Engineer: The target is a CsbD-like domain-containing protein from Pirellulaceae.

Target sequence: MNWKQVKRQWPAVQNGIKRTWGKIDEMDLKMIHGERESFIRILAQRYHYTEAVAETKVDQFVACLQPDNESHQLPSWVSQRLQRCWDHVHFTSRR

Starting nanobody: DVQLQASGGGSVQAGGSLRLSCVASQNISSFYGLGWYRQVPGSQRERVALIFKDNSAVAGSVEGRFTISRDNAKNSIYLQMNNLKPEDSAVYYCRAWRRGDYWGQGTQVTVSS

Modelled complex:
């Protein structure tokens, strides 16, 4: 996804954030409000990451997101690639 | 370094209102986040209301009843508490953060049935 898509699909993105970072709660999500800079700083504060590390993790997470306006008929190799992308994000996030 | 002075606590009947104030010794516009926490004896501090940049959030248990605000000119953070309930009784702490964490000394809120 890009950040315009993140803002449009914020409810679905919030679910992904909660699955990836267990310390991020509903108050954090309201403060992030689909904004990249807020996400980076709030994540850094909650997990004690540097802002550089938090920036990398946020951008990797967003890159793995699938827009909900895509065709429902994706090839199976696309789904497998997205699964491995999600597994990588989970591995590096220290839930 | 940075000092936060909380005030405005007290005793009130259920359904009443209080306004907490927190005055900072430095310009509050330099902080990433500002907020109010509360603690009852034997429990961990819980997040009540937070501001980050232009967005604010309150805990679900106080939604519609509590409002956080700030006044940069007075270096102050406020918590307006309406329709208070006995379960809101706690010591309330203000917090400010940028690179480090700064906490106020707390102000007691007691709500009677």
């Amino acid at each position: 996804m890009n950040w315009k898509q993140v803002k449009r699909q914020w409810p679905a993105v919030q679910n992904g954030i909660k699955r990836t970072w267990g310390k991020i709660d509903e108050m954090d999500l309201k403060m992030i409000h689909g904004e990249r800079e807020s996400f980076i700083r709030i994540l850094a504060q909650r997990y004690h990451y540097t802002e550089a590390v938090a920036e990398t993790k946020v951008d990797q997470f967003v890159a793995c997101l699938q827009p909900d306006n895509e065709s429902h008929q994706l090839p199976s190799w696309v789904s497998q690639r997205l699964q491995r992308c999600w597994d990588h994000v989970h591995f590096t996030s220290r839930r | 370094d940075v000092q936060l002075q909380a005030s405005g606590g007290g005793s009130v009947q259920a359904g009443g209102s209080l306004r907490l104030s927190c005055v900072a010794s430095q310009n509050i516009s330099s902080f990433y986040g500002l907020g109010w926490y509360r603690q009852v004896p034997g429990s961990q501090r819980e997040r009540v209301a937070l501001i980050f940049k232009d967005n604010s959030a309150v805990a679900g248990s106080v939604e519609g009843r509590f409002t956080i605000s700030r006044d940069n000119a007075k270096n102050s953070i406020y918590l307006q508490m309406n329709n208070l309930k006995p379960e809101d009784s706690a010591v309330y702490y203000c917090r400010a953060w940028r690179r480090g964490d700064y906490w106020g000394q707390g102000t007691q809120v007691t709500v009677s049935s």

Analyst: All structures and binding changes here are computational predictions, not observations.

Engineer: With each chain numbered sequentially, the first round makes the binder replacement F31S in CDR1. What happens?

Analyst: Phe31 has no consistent contact with the target. With serine there, the modelled interaction gets stronger, and this design becomes the parent for further replacements. The Ser31 backbone hydrogen-bonds to target Arg41, while binder Tyr32 loses its contact with that arginine. Removing a bulky ring may let the loop settle differently.

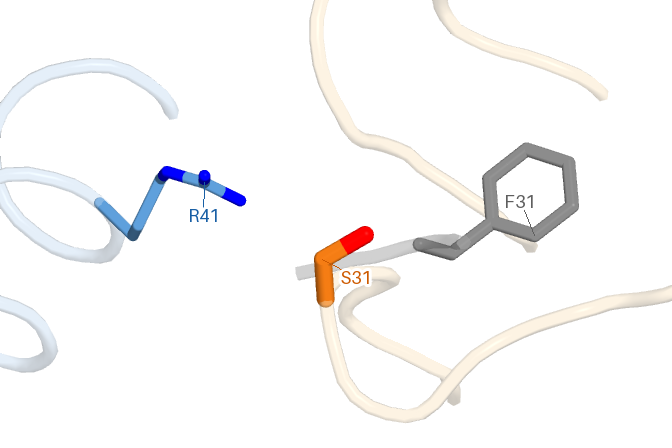
F31S beside target Arg41, with the old binder overlaid on the new pose, the old side chain gray, the new one orange and the target blue. Here and below, any dashes link polar atoms that lie close in one sampled model; the description keeps to bonds found in a majority of the models.

Engineer: What about L50F in CDR2?

Analyst: Leu50 rests against target Met27 and Met31. The variant ranks far lower, so the parent stays. No reliable binding arrangement emerges, leaving no new contacts to interpret. A rigid aromatic ring may simply be too large for this methionine patch.

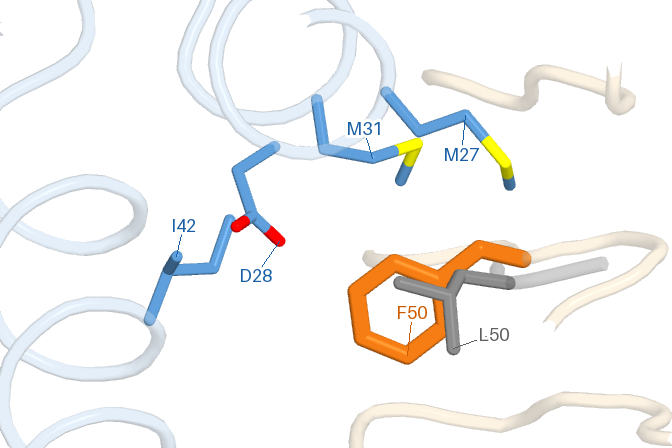
L50F with target Met27, Asp28, Met31 and Ile42.

Engineer: How do F52Y, S56I and A57L fare together in CDR2?

Analyst: In the parent, Phe52 lies against target Ser38 and Arg41, Ser56 grazes target Met31, and Ala57 contacts target Met27, Lys30 and Met31. The modelled interaction gets weaker, and all three are dropped. The binder sits differently: Tyr52 now hydrogen-bonds to target Asp25, Leu57 meets target Met31, Ser38, Arg41 and Ile42, and Ile56 has no lasting contact. The added bulk may not fit the original arrangement, but no single replacement can be blamed.

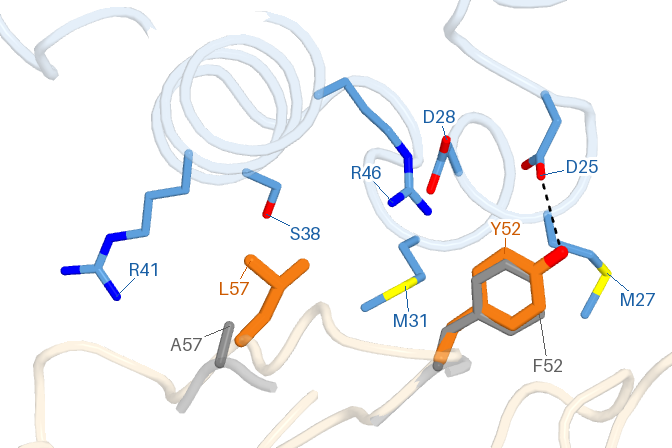
F52Y and A57L, with the old binder overlaid on the new pose, near target Asp25, Met27, Met31, Ser38 and Arg41.

Engineer: And G33L in CDR1, combined with L50V and S56A in CDR2?

Analyst: Gly33 has no stable target contact, Leu50 sits on target Met27 and Met31, and Ser56 only brushes the latter. This combination ranks higher and becomes the parent. Leu33 reaches target Ile42 and Gln45, while Val50 and Ala56 keep their predecessors' partners. Binder Trp97 also gains contacts with target Arg41 and Ala44, and binder Arg99 forms a salt bridge with target Glu51. Leucine filling empty space is a plausible cause, though this round cannot separate the three.

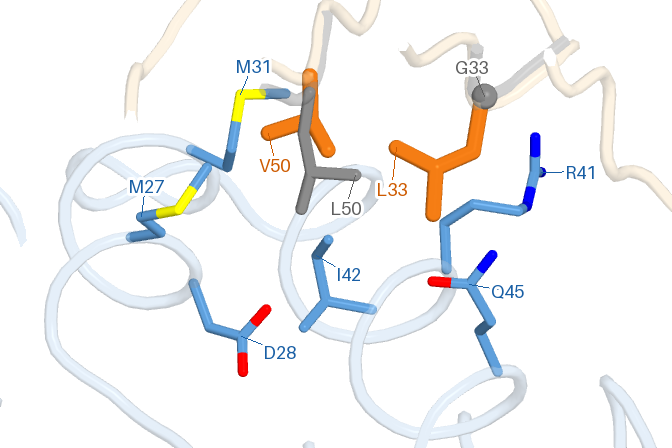
L50V and G33L with target Met27, Met31, Arg41, Ile42 and Gln45.

Engineer: What does L33N do?

Analyst: It replaces the leucine lying against target Ile42 and Gln45. The design ranks lower, so Leu33 stays. Asn33 hydrogen-bonds to target Arg41 and Gln45, but the leucine's packing is gone, as is the backbone bond from binder Ser31 to target Arg41. The two side chains are similar in size, which suggests that nonpolar contact is worth more here than extra hydrogen bonds.

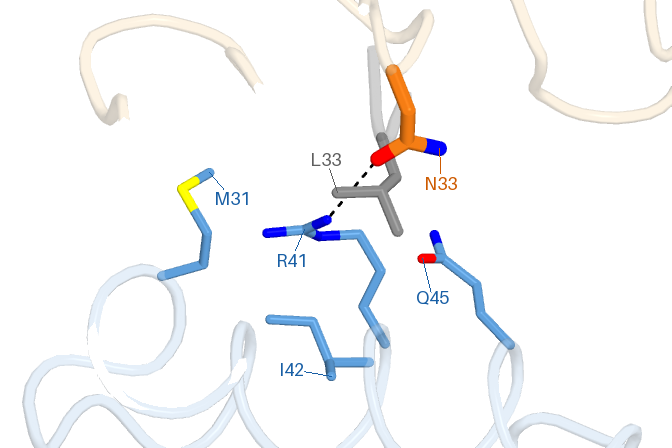
L33N among target Met31, Arg41, Ile42 and Gln45.

Engineer: Nearby in CDR1, what follows from S31D?

Analyst: Ser31 bonds to target Arg41 through its backbone. The ranking is about the same, and the parent keeps serine. Asp31 preserves that bond while placing its negative charge near target Glu37. A backbone contact needs no particular side chain, which may explain why either small residue serves.

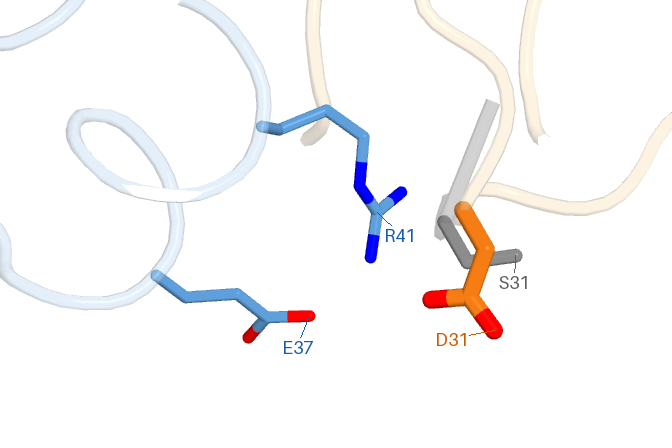
S31D with target Glu37 and Arg41.

Engineer: How does A56G compare with the parent?

Analyst: Ala56 makes only glancing contact with target Met31. The modelled interaction is essentially unchanged, so alanine remains. Gly56 touches the same methionine just as lightly, suggesting that the methyl group contributes little.

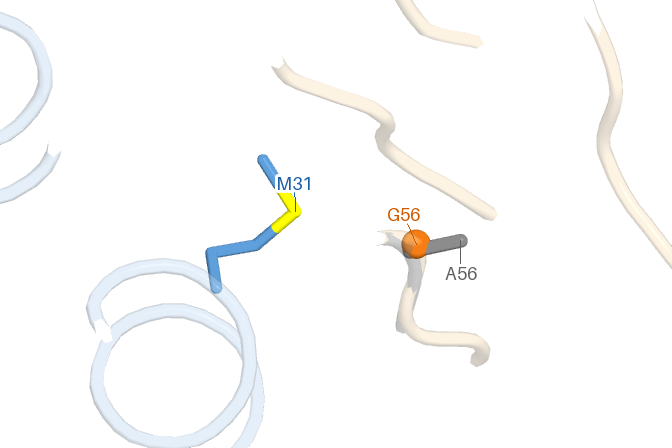
A56G beside target Met31.

Engineer: And I51M, also in CDR2?

Analyst: Ile51 just skims target Met31. This variant ranks about level with the parent and is not kept. Met51 makes the same faint contact, so a longer, more flexible chain apparently finds nothing more to hold.

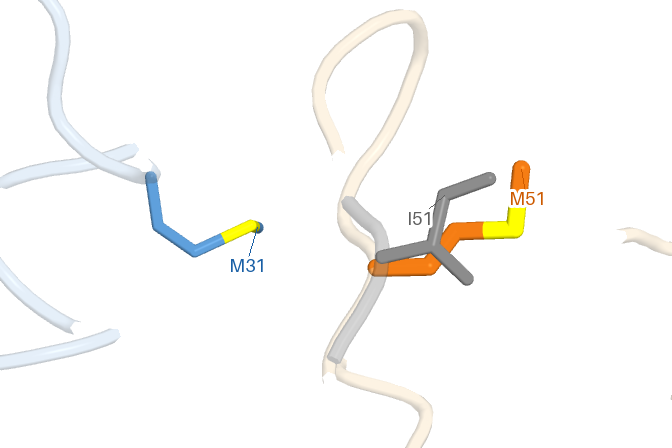
I51M beside target Met31.

Engineer: In CDR3, what is the effect of R98P?

Analyst: Arg98 forms a salt bridge with target Glu51, but also sits near the positive charge of target Arg41. With proline the modelled interaction gets weaker, and arginine stays. The backbones of binder Pro98 and Trp97 both hydrogen-bond to target Arg41, yet the salt bridge is lost. That loss may outweigh the new bonds and the relief from charge repulsion.

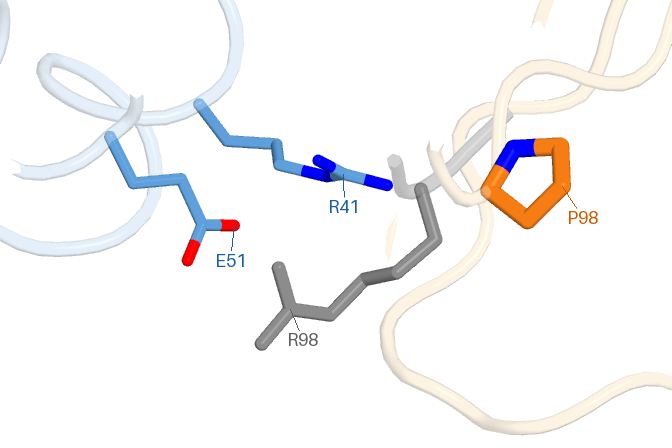
R98P with target Arg41 and Glu51.

Engineer: What comes of N55H in CDR2?

Analyst: Asn55 leans on target Met31. The ranking hardly moves, so the parent retains asparagine. His55 keeps that contact and adds one with target His33, a loop residue. The contacts do not explain why this addition brings no gain.

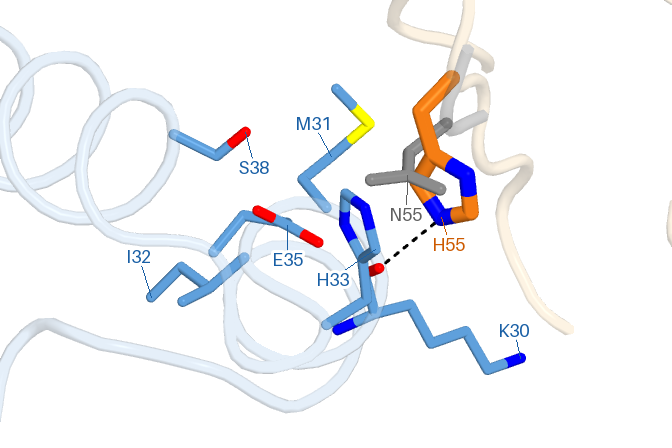
N55H near target Lys30, Met31, Ile32 and His33.

Engineer: A56S restores the starting residue at that position. How does it do?

Analyst: Ala56 is at the fringe of target Met31. The modelled interaction holds steady, and alanine is carried on. Ser56 makes equally slight contact. Since serine, alanine and glycine behave alike, S56A probably contributes little to the combination in round four.

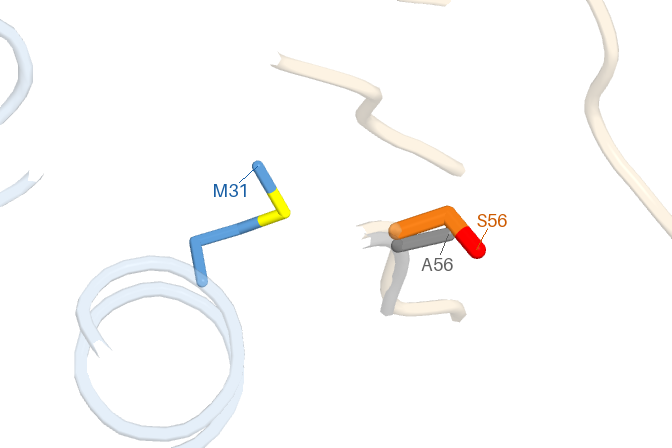
A56S beside target Met31.

Engineer: What about R98T?

Analyst: Arg98 pairs with target Glu51 while lying close to target Arg41. Threonine ranks lower and is set aside. Thr98 only grazes that target arginine and makes no salt bridge. Proline and threonine share this loss, which points to the missing charge pair more than to proline's rigidity.

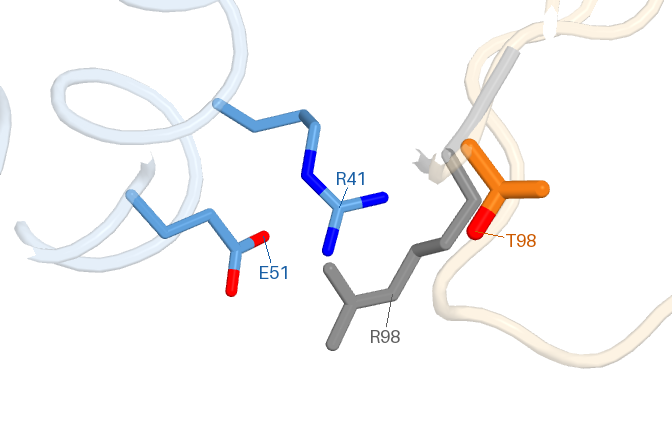
R98T with target Arg41 and Glu51.

Engineer: V50L brings back another starting residue. What is the result?

Analyst: Val50 contacts target Met27 and Met31. The modelled interaction gets stronger with leucine, making this the new parent. Leu50 touches the same pair, so the likely difference is fit: it reaches further than valine without phenylalanine's bulk. Together with the neutral result for A56S, this leaves G33L as the probable source of the gain in round four.

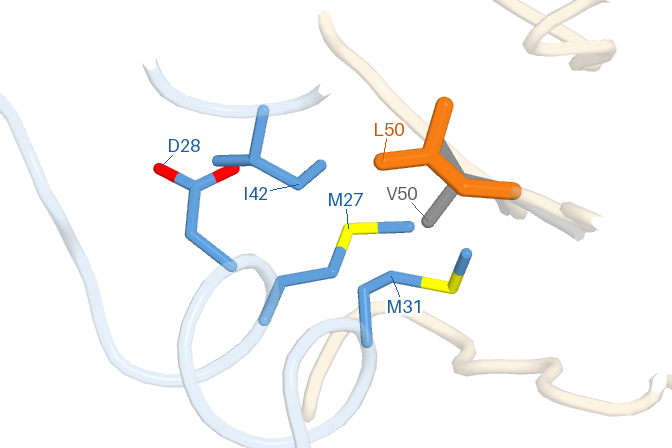
V50L with target Met27, Asp28, Met31 and Ile42.

Engineer: How does W97F fare in CDR3?

Analyst: Trp97 lies along a target helix, against Arg41, Ala44 and Gln45. The variant ranks higher and takes over as parent. Phe97 keeps all three partners. Binder Arg95 now presses against target Gln45 and binder Arg98 against target Arg41, while binder Asn55 trades its packing against target Met31 for a hydrogen bond to the backbone of target Lys30. The smaller ring may let its neighbours approach more closely.

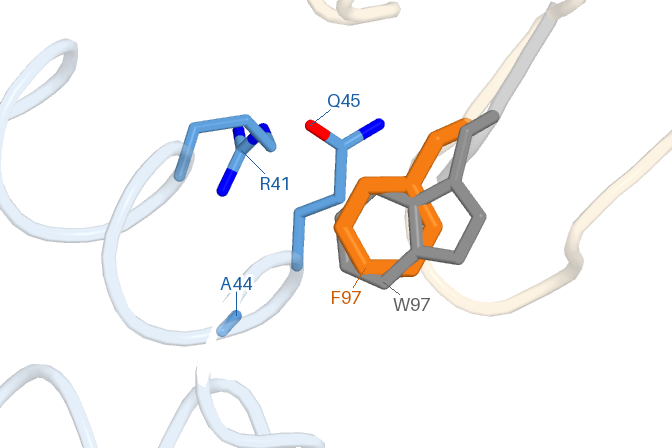
W97F with target Arg41, Ala44 and Gln45.

Engineer: And R99I, in the same loop?

Analyst: Arg99 makes a salt bridge with target Glu51. There is no real change in rank, and the parent stands. Ile99 scarcely reaches the glutamate, so this bridge seems dispensable, perhaps because binder Arg98 already pairs with the same residue.

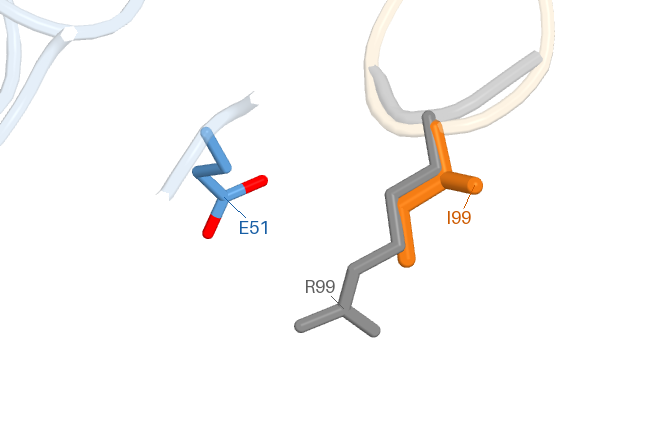
R99I beside target Glu51.

Engineer: What happens with F52W in CDR2?

Analyst: Phe52 covers target Glu37, Ser38 and Arg41. The modelled interaction gets weaker, so phenylalanine is retained. Trp52 keeps those partners and adds a hydrogen bond to target Ser38, but binder Ser31 and Arg98 both lose their contacts with target Arg41. The larger ring probably disturbs the arrangement around that arginine.

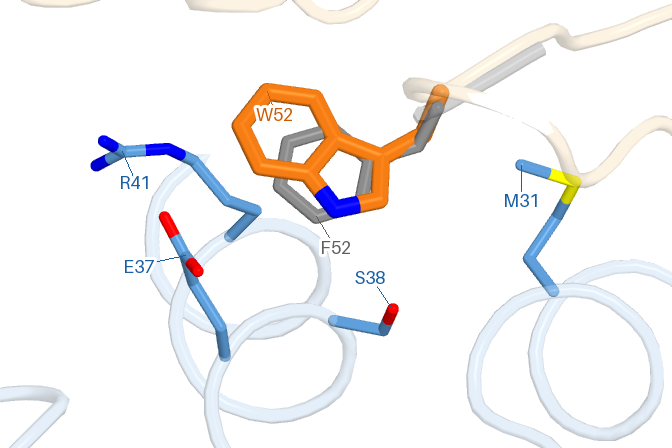
F52W with target Met31, Glu37, Ser38 and Arg41.

Engineer: How do S31F, F97W and R99G do together?

Analyst: Ser31 has its backbone bond to target Arg41, Phe97 contacts target Arg41, Ala44 and Gln45, and Arg99 pairs with target Glu51. The combination ranks lower and is not adopted. Phe31 and Trp97 preserve their positions' contacts, while Gly99 loses the salt bridge. The links from binder Asn55 to target Lys30 and from binder Arg95 to target Gln45 also disappear. Earlier rounds cast suspicion on the two bulkier residues, but their effects are not isolated here.

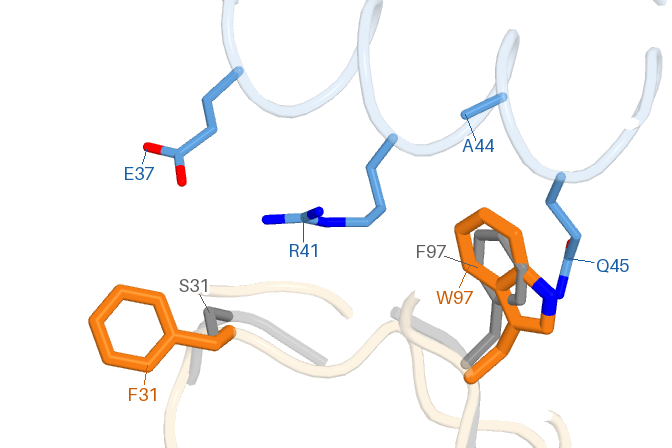
F97W and S31F with target Glu37, Arg41, Ala44 and Gln45.

Engineer: Which design is best overall?

Analyst: The parent from round fourteen, which carries F31S, G33L, S56A and W97F. It ranks far higher than the starting nanobody, and its interface is predicted with confidence.

Final sequence: DVQLQASGGGSVQAGGSLRLSCVASQNISSSYLLGWYRQVPGSQRERVALIFKDNAAVAGSVEGRFTISRDNAKNSIYLQMNNLKPEDSAVYYCRAFRRGDYWGQGTQVTVSS

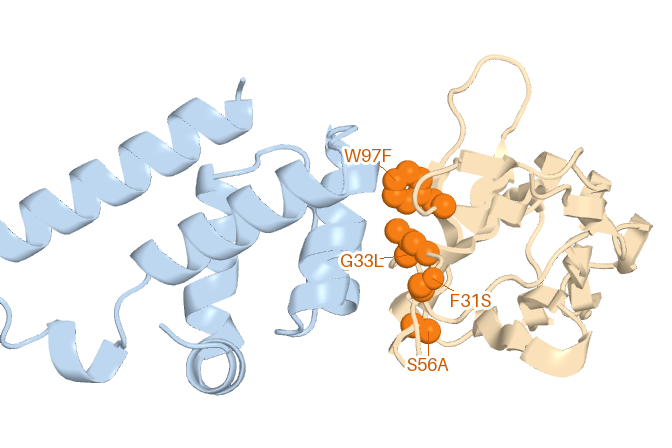
The whole final complex, with the target pale blue, the binder pale orange and the side chains that differ from the start as orange spheres.

Engineer: So what does this target want from a binder?

Analyst: The predictions favor nonpolar side chains of well-matched size against its helices. Binder Leu50 suits target Met27 and Met31, and binder Leu33 suits target Arg41, Ile42 and Gln45. At binder positions 52 and 97, both touching target Arg41, phenylalanine is preferred to tryptophan. A small residue is favored at binder position 31, whose backbone bonds to that same arginine.

Charge pairs surround this core. Binder Arg98 appears worth keeping for its bridge to target Glu51. The model also pairs binder Arg47 with target Asp25 and Asp28, binder Lys53 with target Glu37, and binder Glu63 with target Lys30, though no round tests these. Binder positions 51, 55, 56 and 99 tolerate the single replacements tried.

On the binder, the predictions disfavor phenylalanine at 50 most sharply, and also valine at 50, asparagine at 33, loss of arginine at 98, and enlarging 52, 56 and 57 together. Several lower-ranked variants gain hydrogen bonds, so a new bond looks like a poor trade when it costs existing packing or the salt bridge from binder Arg98.